Researcher: The target is a WhiB family transcriptional regulator from Kocuria: MTTATKTLPGMTAEQEHEHAALLGRIEEQREQVPCVDGPNAGDWVTDEKHTQATAARACRACPLLVPCRAYAIRHAETGGVWGGLLPTQITAQARHYRAALDEDRRP

The starting minibinder is: GSEEEKEYTNEEVERLFDELEEAYDKGDKKTANKILNELDEIMMRMNDDKALYYILRLSDLVEEEVIDREEFLFVAEKLRKIFRKYLGR

In silico complex, binder last:
């Protein structure tokens, strides 16, 4: 709760709304969500690559894996591990998602 | 061996999509997300940008409060076709 209020400069109102919705879903199932239920929550926001990889593997057990990944990819969220992806993977997949979206938008 | 073949066949994937549709129609987000996790595991092996796009579209539909069955079926059919190609004929 209070730790989740850390300032995130640059977020749009839409992104803030989606982020809050995702956090709400997490709280509904908190005991099953590795990034909030374990003693190692910091592993999801670290810059250390080994630790990031461990966190990403733990995400595979999360009931909200795909919603979490969707959030990160749509907003190119690279401030940690999201949806089983390392920040560099999020960057790459956000680029692919953007390309697919542009293709769908133009005939 | 059973362990090596427990991954996914075309029949298992088609059943997953049928179950996903049923869960979606009921608004059962927990069951729908569990199934999406299984489909996502397969999707990640494909390295296919369109499959990525459509599974994220399905996730968005599951998380919305309003059920849009026509959009769900449209997106799901797109993803089914990609899976059929990946898993065989």
């Amino acid at each position: 709760m209070t730790t989740a209020t850390k300032t995130l400069p640059g977020m749009t109102a839409e992104q803030e709304h989606e982020h809050a919705a995702l956090l709400g879903r997490i709280e509904e199932q908190r005991e099953q969500v590795p990034c909030v239920d374990g003693p190692n929550a910091g592993d999801w926001v670290t810059d250390e690559k080994h630790t990031q990889a461990t966190a990403a593997r733990a995400c595979r057990a999360c009931p909200l894996l795909v919603p979490c990944r969707a959030y990160a990819i749509r907003h190119a969220e690279t401030g940690g591990v999201w949806g089983g992806l390392l920040p560099t993977q999020i960057t790459a997949q956000a680029r692919h998602y953007r390309a697919a979206l542009d293709e769908d938008r133009r005939p | 061996g059973s362990e090596e073949e427990k991954e996914y066949t075309n029949e298992e994937v088609e059943r997953l999509f049928d179950e996903l549709e049923e869960a979606y129609d009921k608004g059962d987000k927990k069951t729908a997300n569990k199934i999406l996790n299984e489909l996502d595991e397969i999707m990640m092996r494909m390295n296919d940008d369109k499959a990525l796009y459509y599974i994220l579209r399905l996730s968005d539909l599951v998380e919305e409060e309003v059920i849009d069955r026509e959009e769900f079926l449209f997106v799901a059919e797109k993803l089914r076709k990609i899976f059929r190609k990946y898993l065989g004929r």

Modeller: Every structure and change in binding here is computed, not measured.

Researcher: Does Leu56Val/Phe83Leu reduce the binder's predicted affinity?

Modeller: No, it raises it, and both substitutions are kept. In binder helix 3, Leu56 lies against target Ala70, Ile73 and Tyr97. The shorter valine trades Ile73 for Arg74, and binder Leu36 now meets target Val66, so the helices may sit closer. Position 83, in helix 4, makes no lasting contact either way, though its contribution cannot be separated.

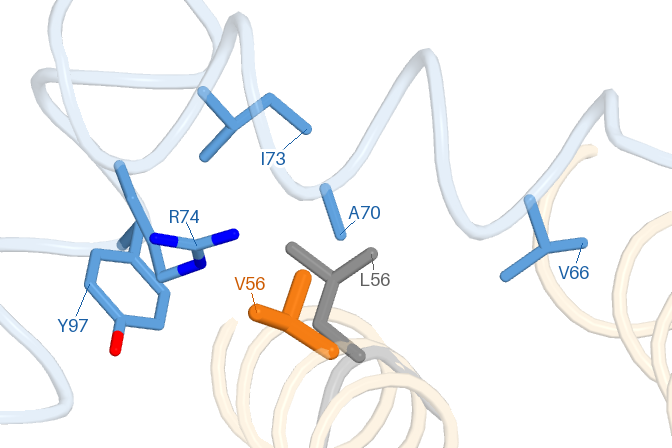
Leu56Val near target Ala70, Ile73, Arg74 and Tyr97, with the old side chain gray, the new one orange and target residues blue. Only one of the repeated predictions is pictured each time, with dashes for its possible hydrogen bonds; a bond that most other predictions lack is treated as absent in the text.

Researcher: Is Lys29Phe/Lys30Val/Leu36Val predicted to strengthen or weaken binding?

Modeller: To weaken it greatly. These helix 2 residues originally touch target Arg25, Gln29 and Val66, respectively. Removing Lys29 might relieve repulsion with Arg25, but the variant has no reliable placement, so the cause is unclear.

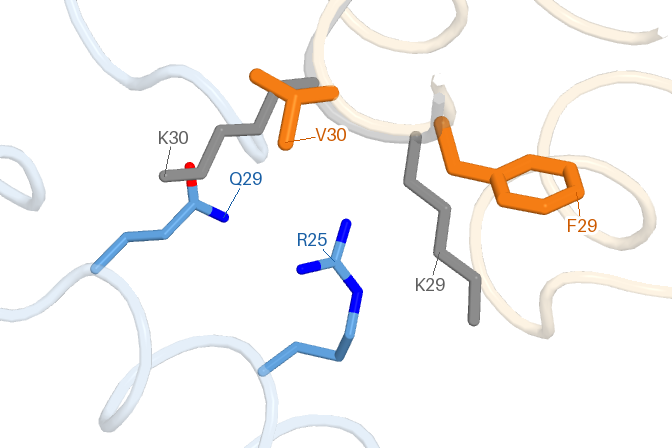
Lys29Phe/Lys30Val laid onto the earlier design's pose, beside target Arg25 and Gln29.

Researcher: Does Lys30Glu/Leu52Tyr/Tyr53Arg bind more tightly than the best design so far?

Modeller: No, far less tightly in the prediction, with no dependable binding mode. Lys30 and Leu52 give up positions against target Gln29 and Gln93. Tyr53, in helix 3, normally covers target Tyr97, Ala100 and Leu101 and hydrogen-bonds to Asp104. Arginine may suit that largely nonpolar patch poorly, but any of the substitutions could contribute.

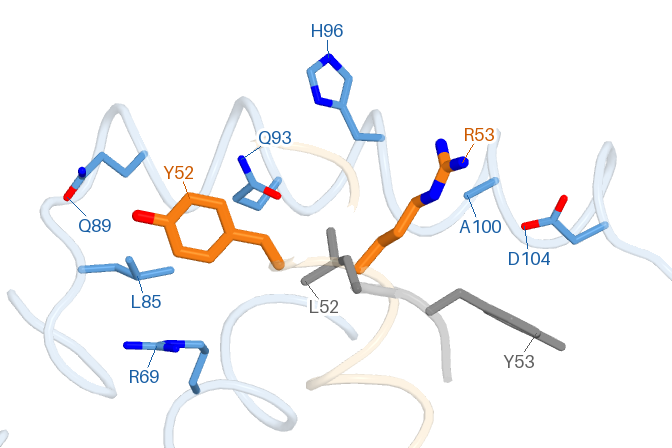
Leu52Tyr/Tyr53Arg with target Gln93, His96, Ala100 and Asp104.

Researcher: How would you classify predicted binding with Glu41Gln/Leu52Arg/Tyr53His?

Modeller: Decreased. Position 41 loses only a glancing contact with target Arg60, and Arg52 still meets target Gln93. The smaller His53 keeps the nonpolar contacts but loses the hydrogen bond to target Asp104. Binder Tyr54 bonds to Asp104 instead, apparently without making up for the combined changes.

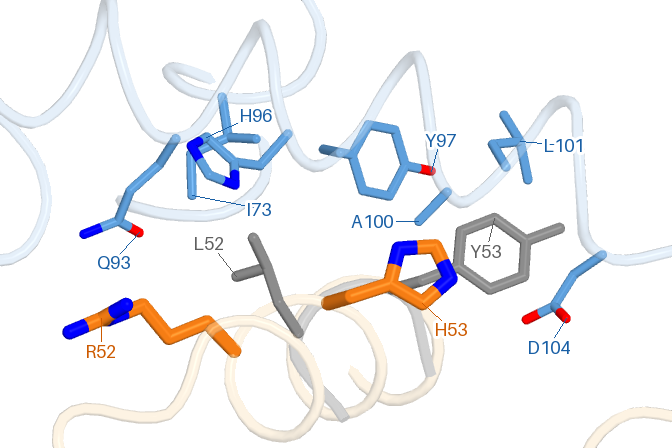
Leu52Arg/Tyr53His with target Gln93, Tyr97, Ala100, Leu101 and Asp104.

Researcher: Would you expect Glu64Asn to destabilise the complex?

Modeller: No, stability likely stays about the same. This binder loop residue has no persistent target contact in either form, so its charge probably matters little. Glu64 stays.

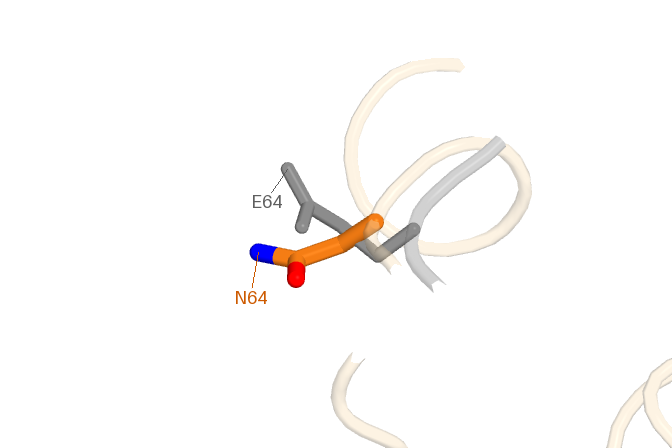
Glu64Asn, with no target residue close enough to draw.

Researcher: How does predicted affinity change with Asp60Tyr?

Modeller: It rises, making this the best design so far. Asp60, in helix 3, forms a salt bridge with target Arg74. Tyrosine gives that up but lies against target Glu18, Ala70 and Arg74, and hydrogen-bonds to Glu18. Binder Met44 also reaches target Arg69, and Val56 reaches Ile73. The broader packing seems to outweigh the lost charge pair.

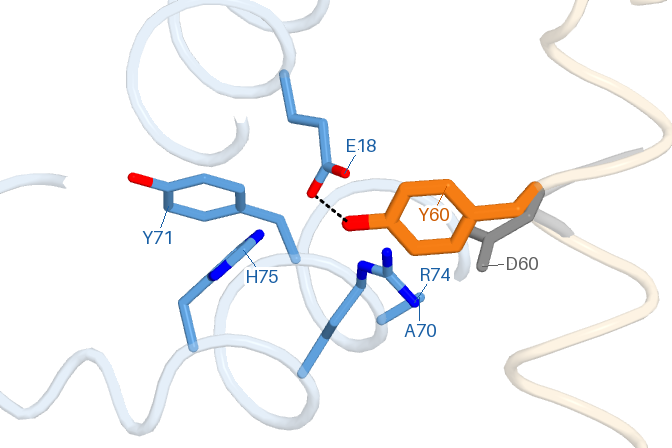
Asp60Tyr with target Glu18, Ala70 and Arg74.

Researcher: Does Lys30Ser/Asn33Ile/Glu63Leu reduce predicted affinity?

Modeller: No, it leaves it about as is, and the set is not kept. Ser30 loses target Gln29, while Ile33 adds target Leu64 to its Pro67 contact. Leu63 stays on target Pro67 and replaces a salt bridge to Arg25 with packing. Binder Asn37 gains hydrogen bonds to the target backbone, but Tyr60 loses its bond to target Glu18. Gains and losses may cancel.

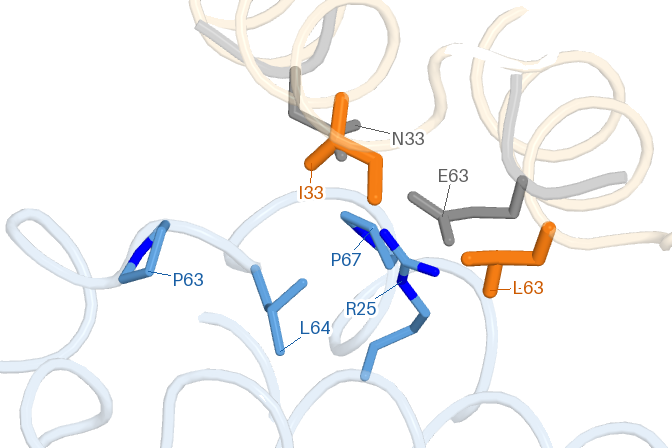
Asn33Ile/Glu63Leu with target Arg25, Leu64 and Pro67.

Researcher: Is Leu52Ile/Tyr53Glu predicted to strengthen or weaken binding?

Modeller: To weaken it. Ile52 extends its contacts from target Gln93 to Ile73, His96 and Tyr97. Glu53, however, replaces the hydrogen bond to target Asp104 with a nearby like charge. That repulsion plausibly hurts, despite a new salt bridge from binder Lys50 to Asp104.

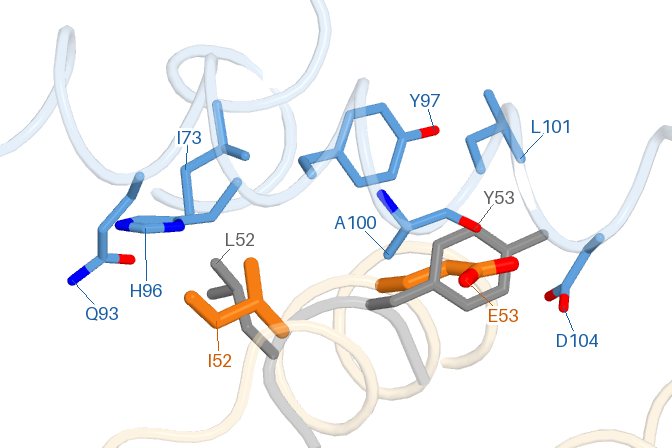
Leu52Ile/Tyr53Glu with target Ile73, Gln93, Tyr97 and Asp104.

Researcher: Does Asp25Glu bind more tightly than the best design so far?

Modeller: No, about as tightly in the prediction. This helix 1 position keeps its charge and remains off the interface. Asp25 stays.

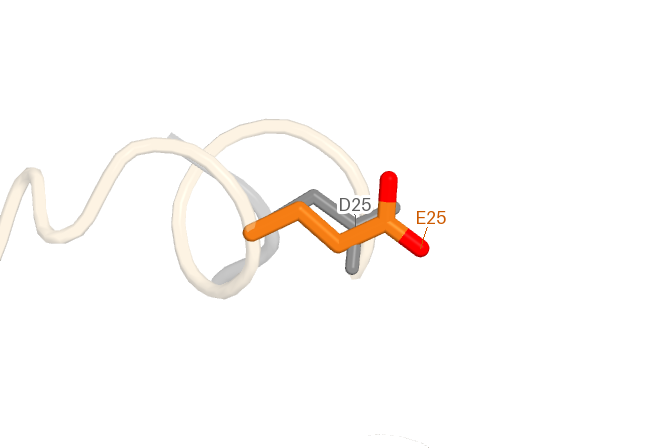
Asp25Glu, with no target residue near enough to show.

Researcher: Is predicted binding increased, decreased or unchanged with Met44Asn/Tyr53Glu/Ser59Trp?

Modeller: Sharply decreased, and the binder can no longer be placed with confidence. It loses the methionine against target Arg69 and again swaps Tyr53 for an acid. Ser59 only grazes target Val66, Pro67 and Ala70, but tryptophan may be too bulky there. These effects cannot be told apart.

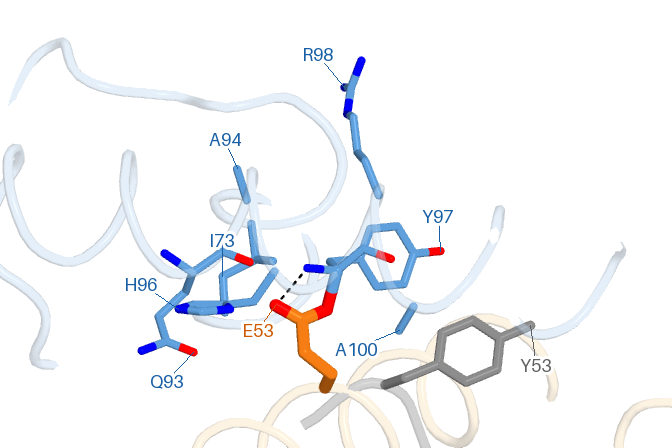
Tyr53Glu with target His96, Tyr97 and Ala100.

Researcher: Would you expect Leu52Ile alone to destabilise the complex?

Modeller: No, stability likely stays much the same, so Leu52 remains. Isoleucine keeps target Gln93 and adds Ile73 without evident benefit. This points to Tyr53Glu as the harmful part of Leu52Ile/Tyr53Glu.

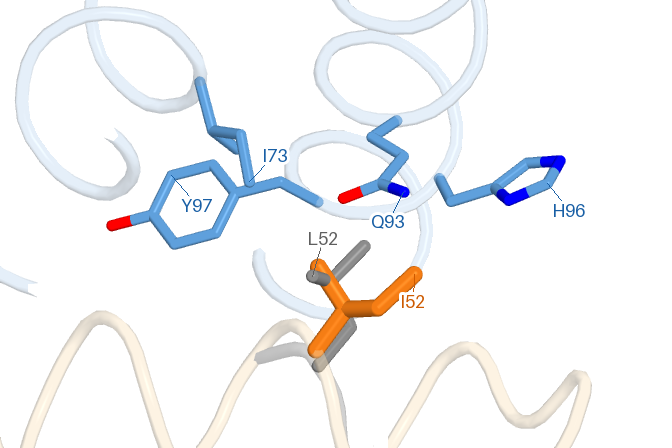
Leu52Ile with target Ile73, Gln93, His96 and Tyr97.

Researcher: What happens to predicted affinity with Glu12Asp/Lys34Arg/Glu63Met?

Modeller: It rises, and all three are carried forward. Positions 12 and 34 make no steady contact before or after. Met63, in helix 3, gives up the salt bridge and lies against target Arg25 and Pro67. Binder Asn37 gains hydrogen bonds to the backbone of target Pro63 and Val66, while Tyr60 loses target Ala70 and its bond to Glu18. Flexible methionine may fit well, but it is not isolated, and Leu63 made similar contacts in a variant that did not improve.

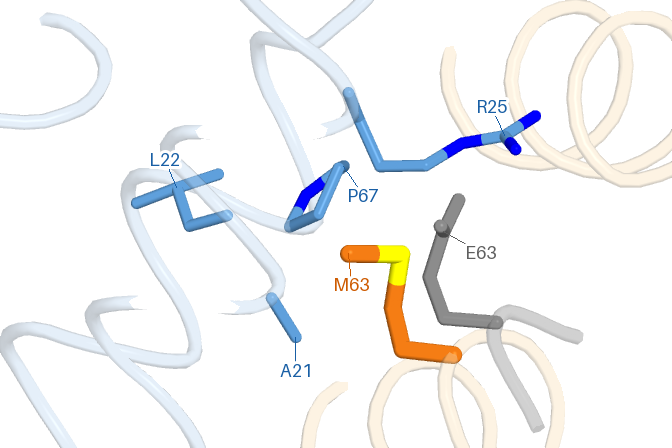
Glu63Met with target Ala21, Leu22, Arg25 and Pro67.

Researcher: Does Lys29Asp/Glu64Asp reduce predicted affinity?

Modeller: Yes, it reduces it, even though Asp29 forms a salt bridge with target Arg25, which lysine merely rested against. Asp64 loses faint contacts with target His17 and Glu18, and binder Asn37 loses its bond to the backbone of target Val66. The new charge pair may come at the cost of how helix 2 sits.

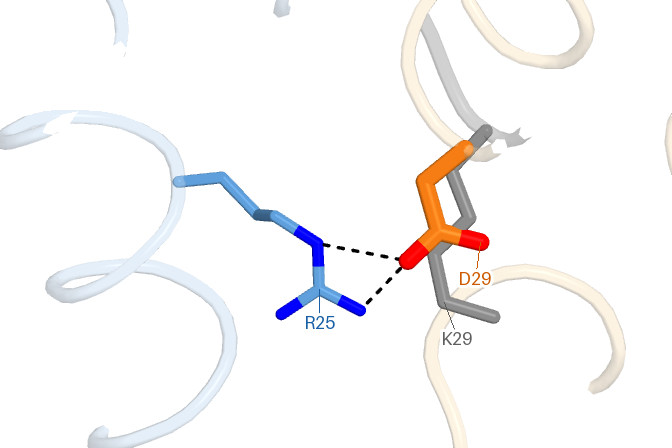
Lys29Asp beside target Arg25.

Researcher: Is Asp40Gly/Asp49His/Arg57Tyr predicted to strengthen or weaken binding?

Modeller: To weaken it severely, leaving no trustworthy arrangement. Asp40 and Arg57 normally form salt bridges with target Arg69 and Asp104, and Asp49 hydrogen-bonds to target His96. Replacing them together probably costs too much polar pairing, and glycine may also loosen helix 2.

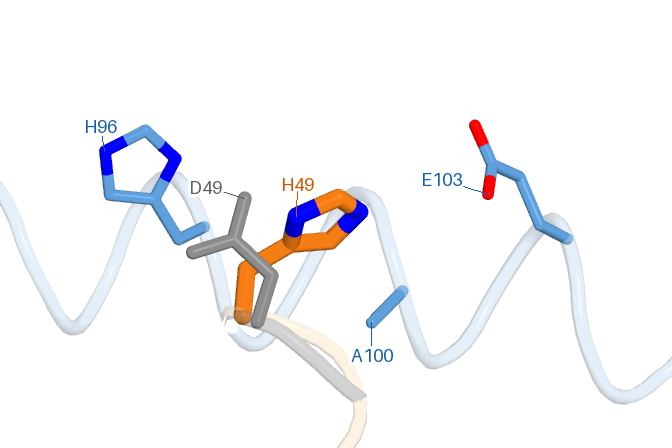
Asp49His with target His96, Ala100 and Glu103.

Researcher: Does Asp40Glu/Tyr53Phe bind more tightly than the best design so far?

Modeller: No, it is predicted to bind far less tightly. Glu40 keeps both target Val66 and the salt bridge to Arg69. Phe53 keeps the ring's packing but lacks the hydroxyl that bonds to target Asp104. That bond is a likely factor, though the contacts hardly explain so large a drop, and the longer Glu40 may share the blame.

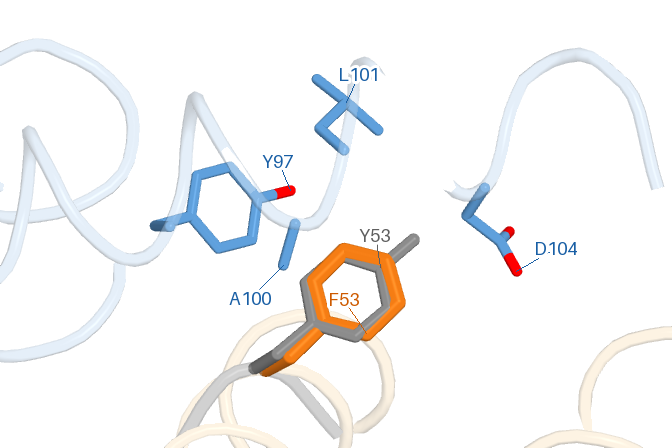
Tyr53Phe with target Tyr97, Ala100, Leu101 and Asp104.

Researcher: How would you classify predicted binding with Leu36Ser/Ile55Thr/Tyr60Leu?

Modeller: Greatly decreased. Leu36 and Ile55 both press on target Val66, whereas serine only brushes it and threonine loses it. Leu60 keeps target Arg74 and exchanges Glu18 for Ala70. Binder Ser59 moves onto Val66, but Asn33 loses target Pro67. Thinner nonpolar cover around Val66 and loss of the ring may both contribute.

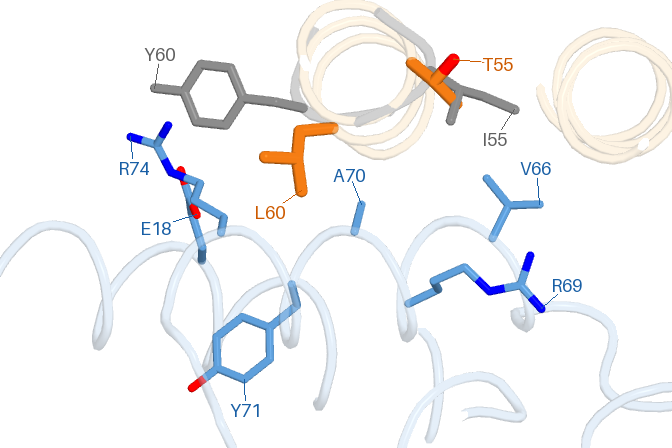
Ile55Thr/Tyr60Leu with target Glu18, Val66, Ala70 and Arg74.

Researcher: Which design is best overall?

Modeller: The one carrying Glu12Asp/Lys34Arg/Leu56Val/Asp60Tyr/Glu63Met/Phe83Leu. It is predicted to bind far better than the starting design, with a confidently modelled interface.

Its sequence is: GSEEEKEYTNEDVERLFDELEEAYDKGDKKTANRILNELDEIMMRMNDDKALYYIVRLSYLVMEEVIDREEFLFVAEKLRKILRKYLGR

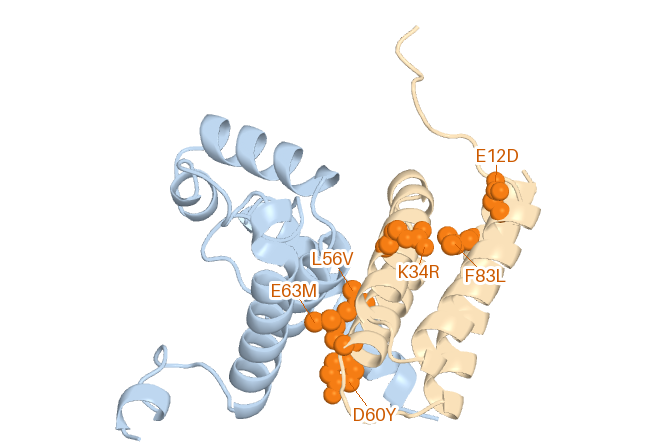
The final complex, with the target pale blue, the binder pale orange and side chains that differ from the start as orange spheres.

Researcher: What does this target want from a binder?

Modeller: The predictions favor packing by binder helices 2 and 3, supported by polar pairs. Tyr53 covers target Tyr97, Ala100 and Leu101 while bonding to Asp104. Every variant replacing it fares worse, though each also carries other substitutions. The best design has nonpolar Leu36 and Ile55 on target Val66, compact Val56 against target Ala70, Ile73, Arg74 and Tyr97, and flexible Met63 against target Arg25 and Pro67. The one gain traced to a single substitution is aromatic Tyr60, beside target Glu18 and Arg74.

Among polar contacts, the predictions favor keeping binder Asn37 on the backbone of target Cys62, Pro63 and Val66, Asp40 with target Arg69, Asp49 with target His96, and Arg57 with target Asp104. They argue against an acid at binder position 53, small polar residues in place of Leu36 and Ile55, and assuming that an added salt bridge or extra contact must help.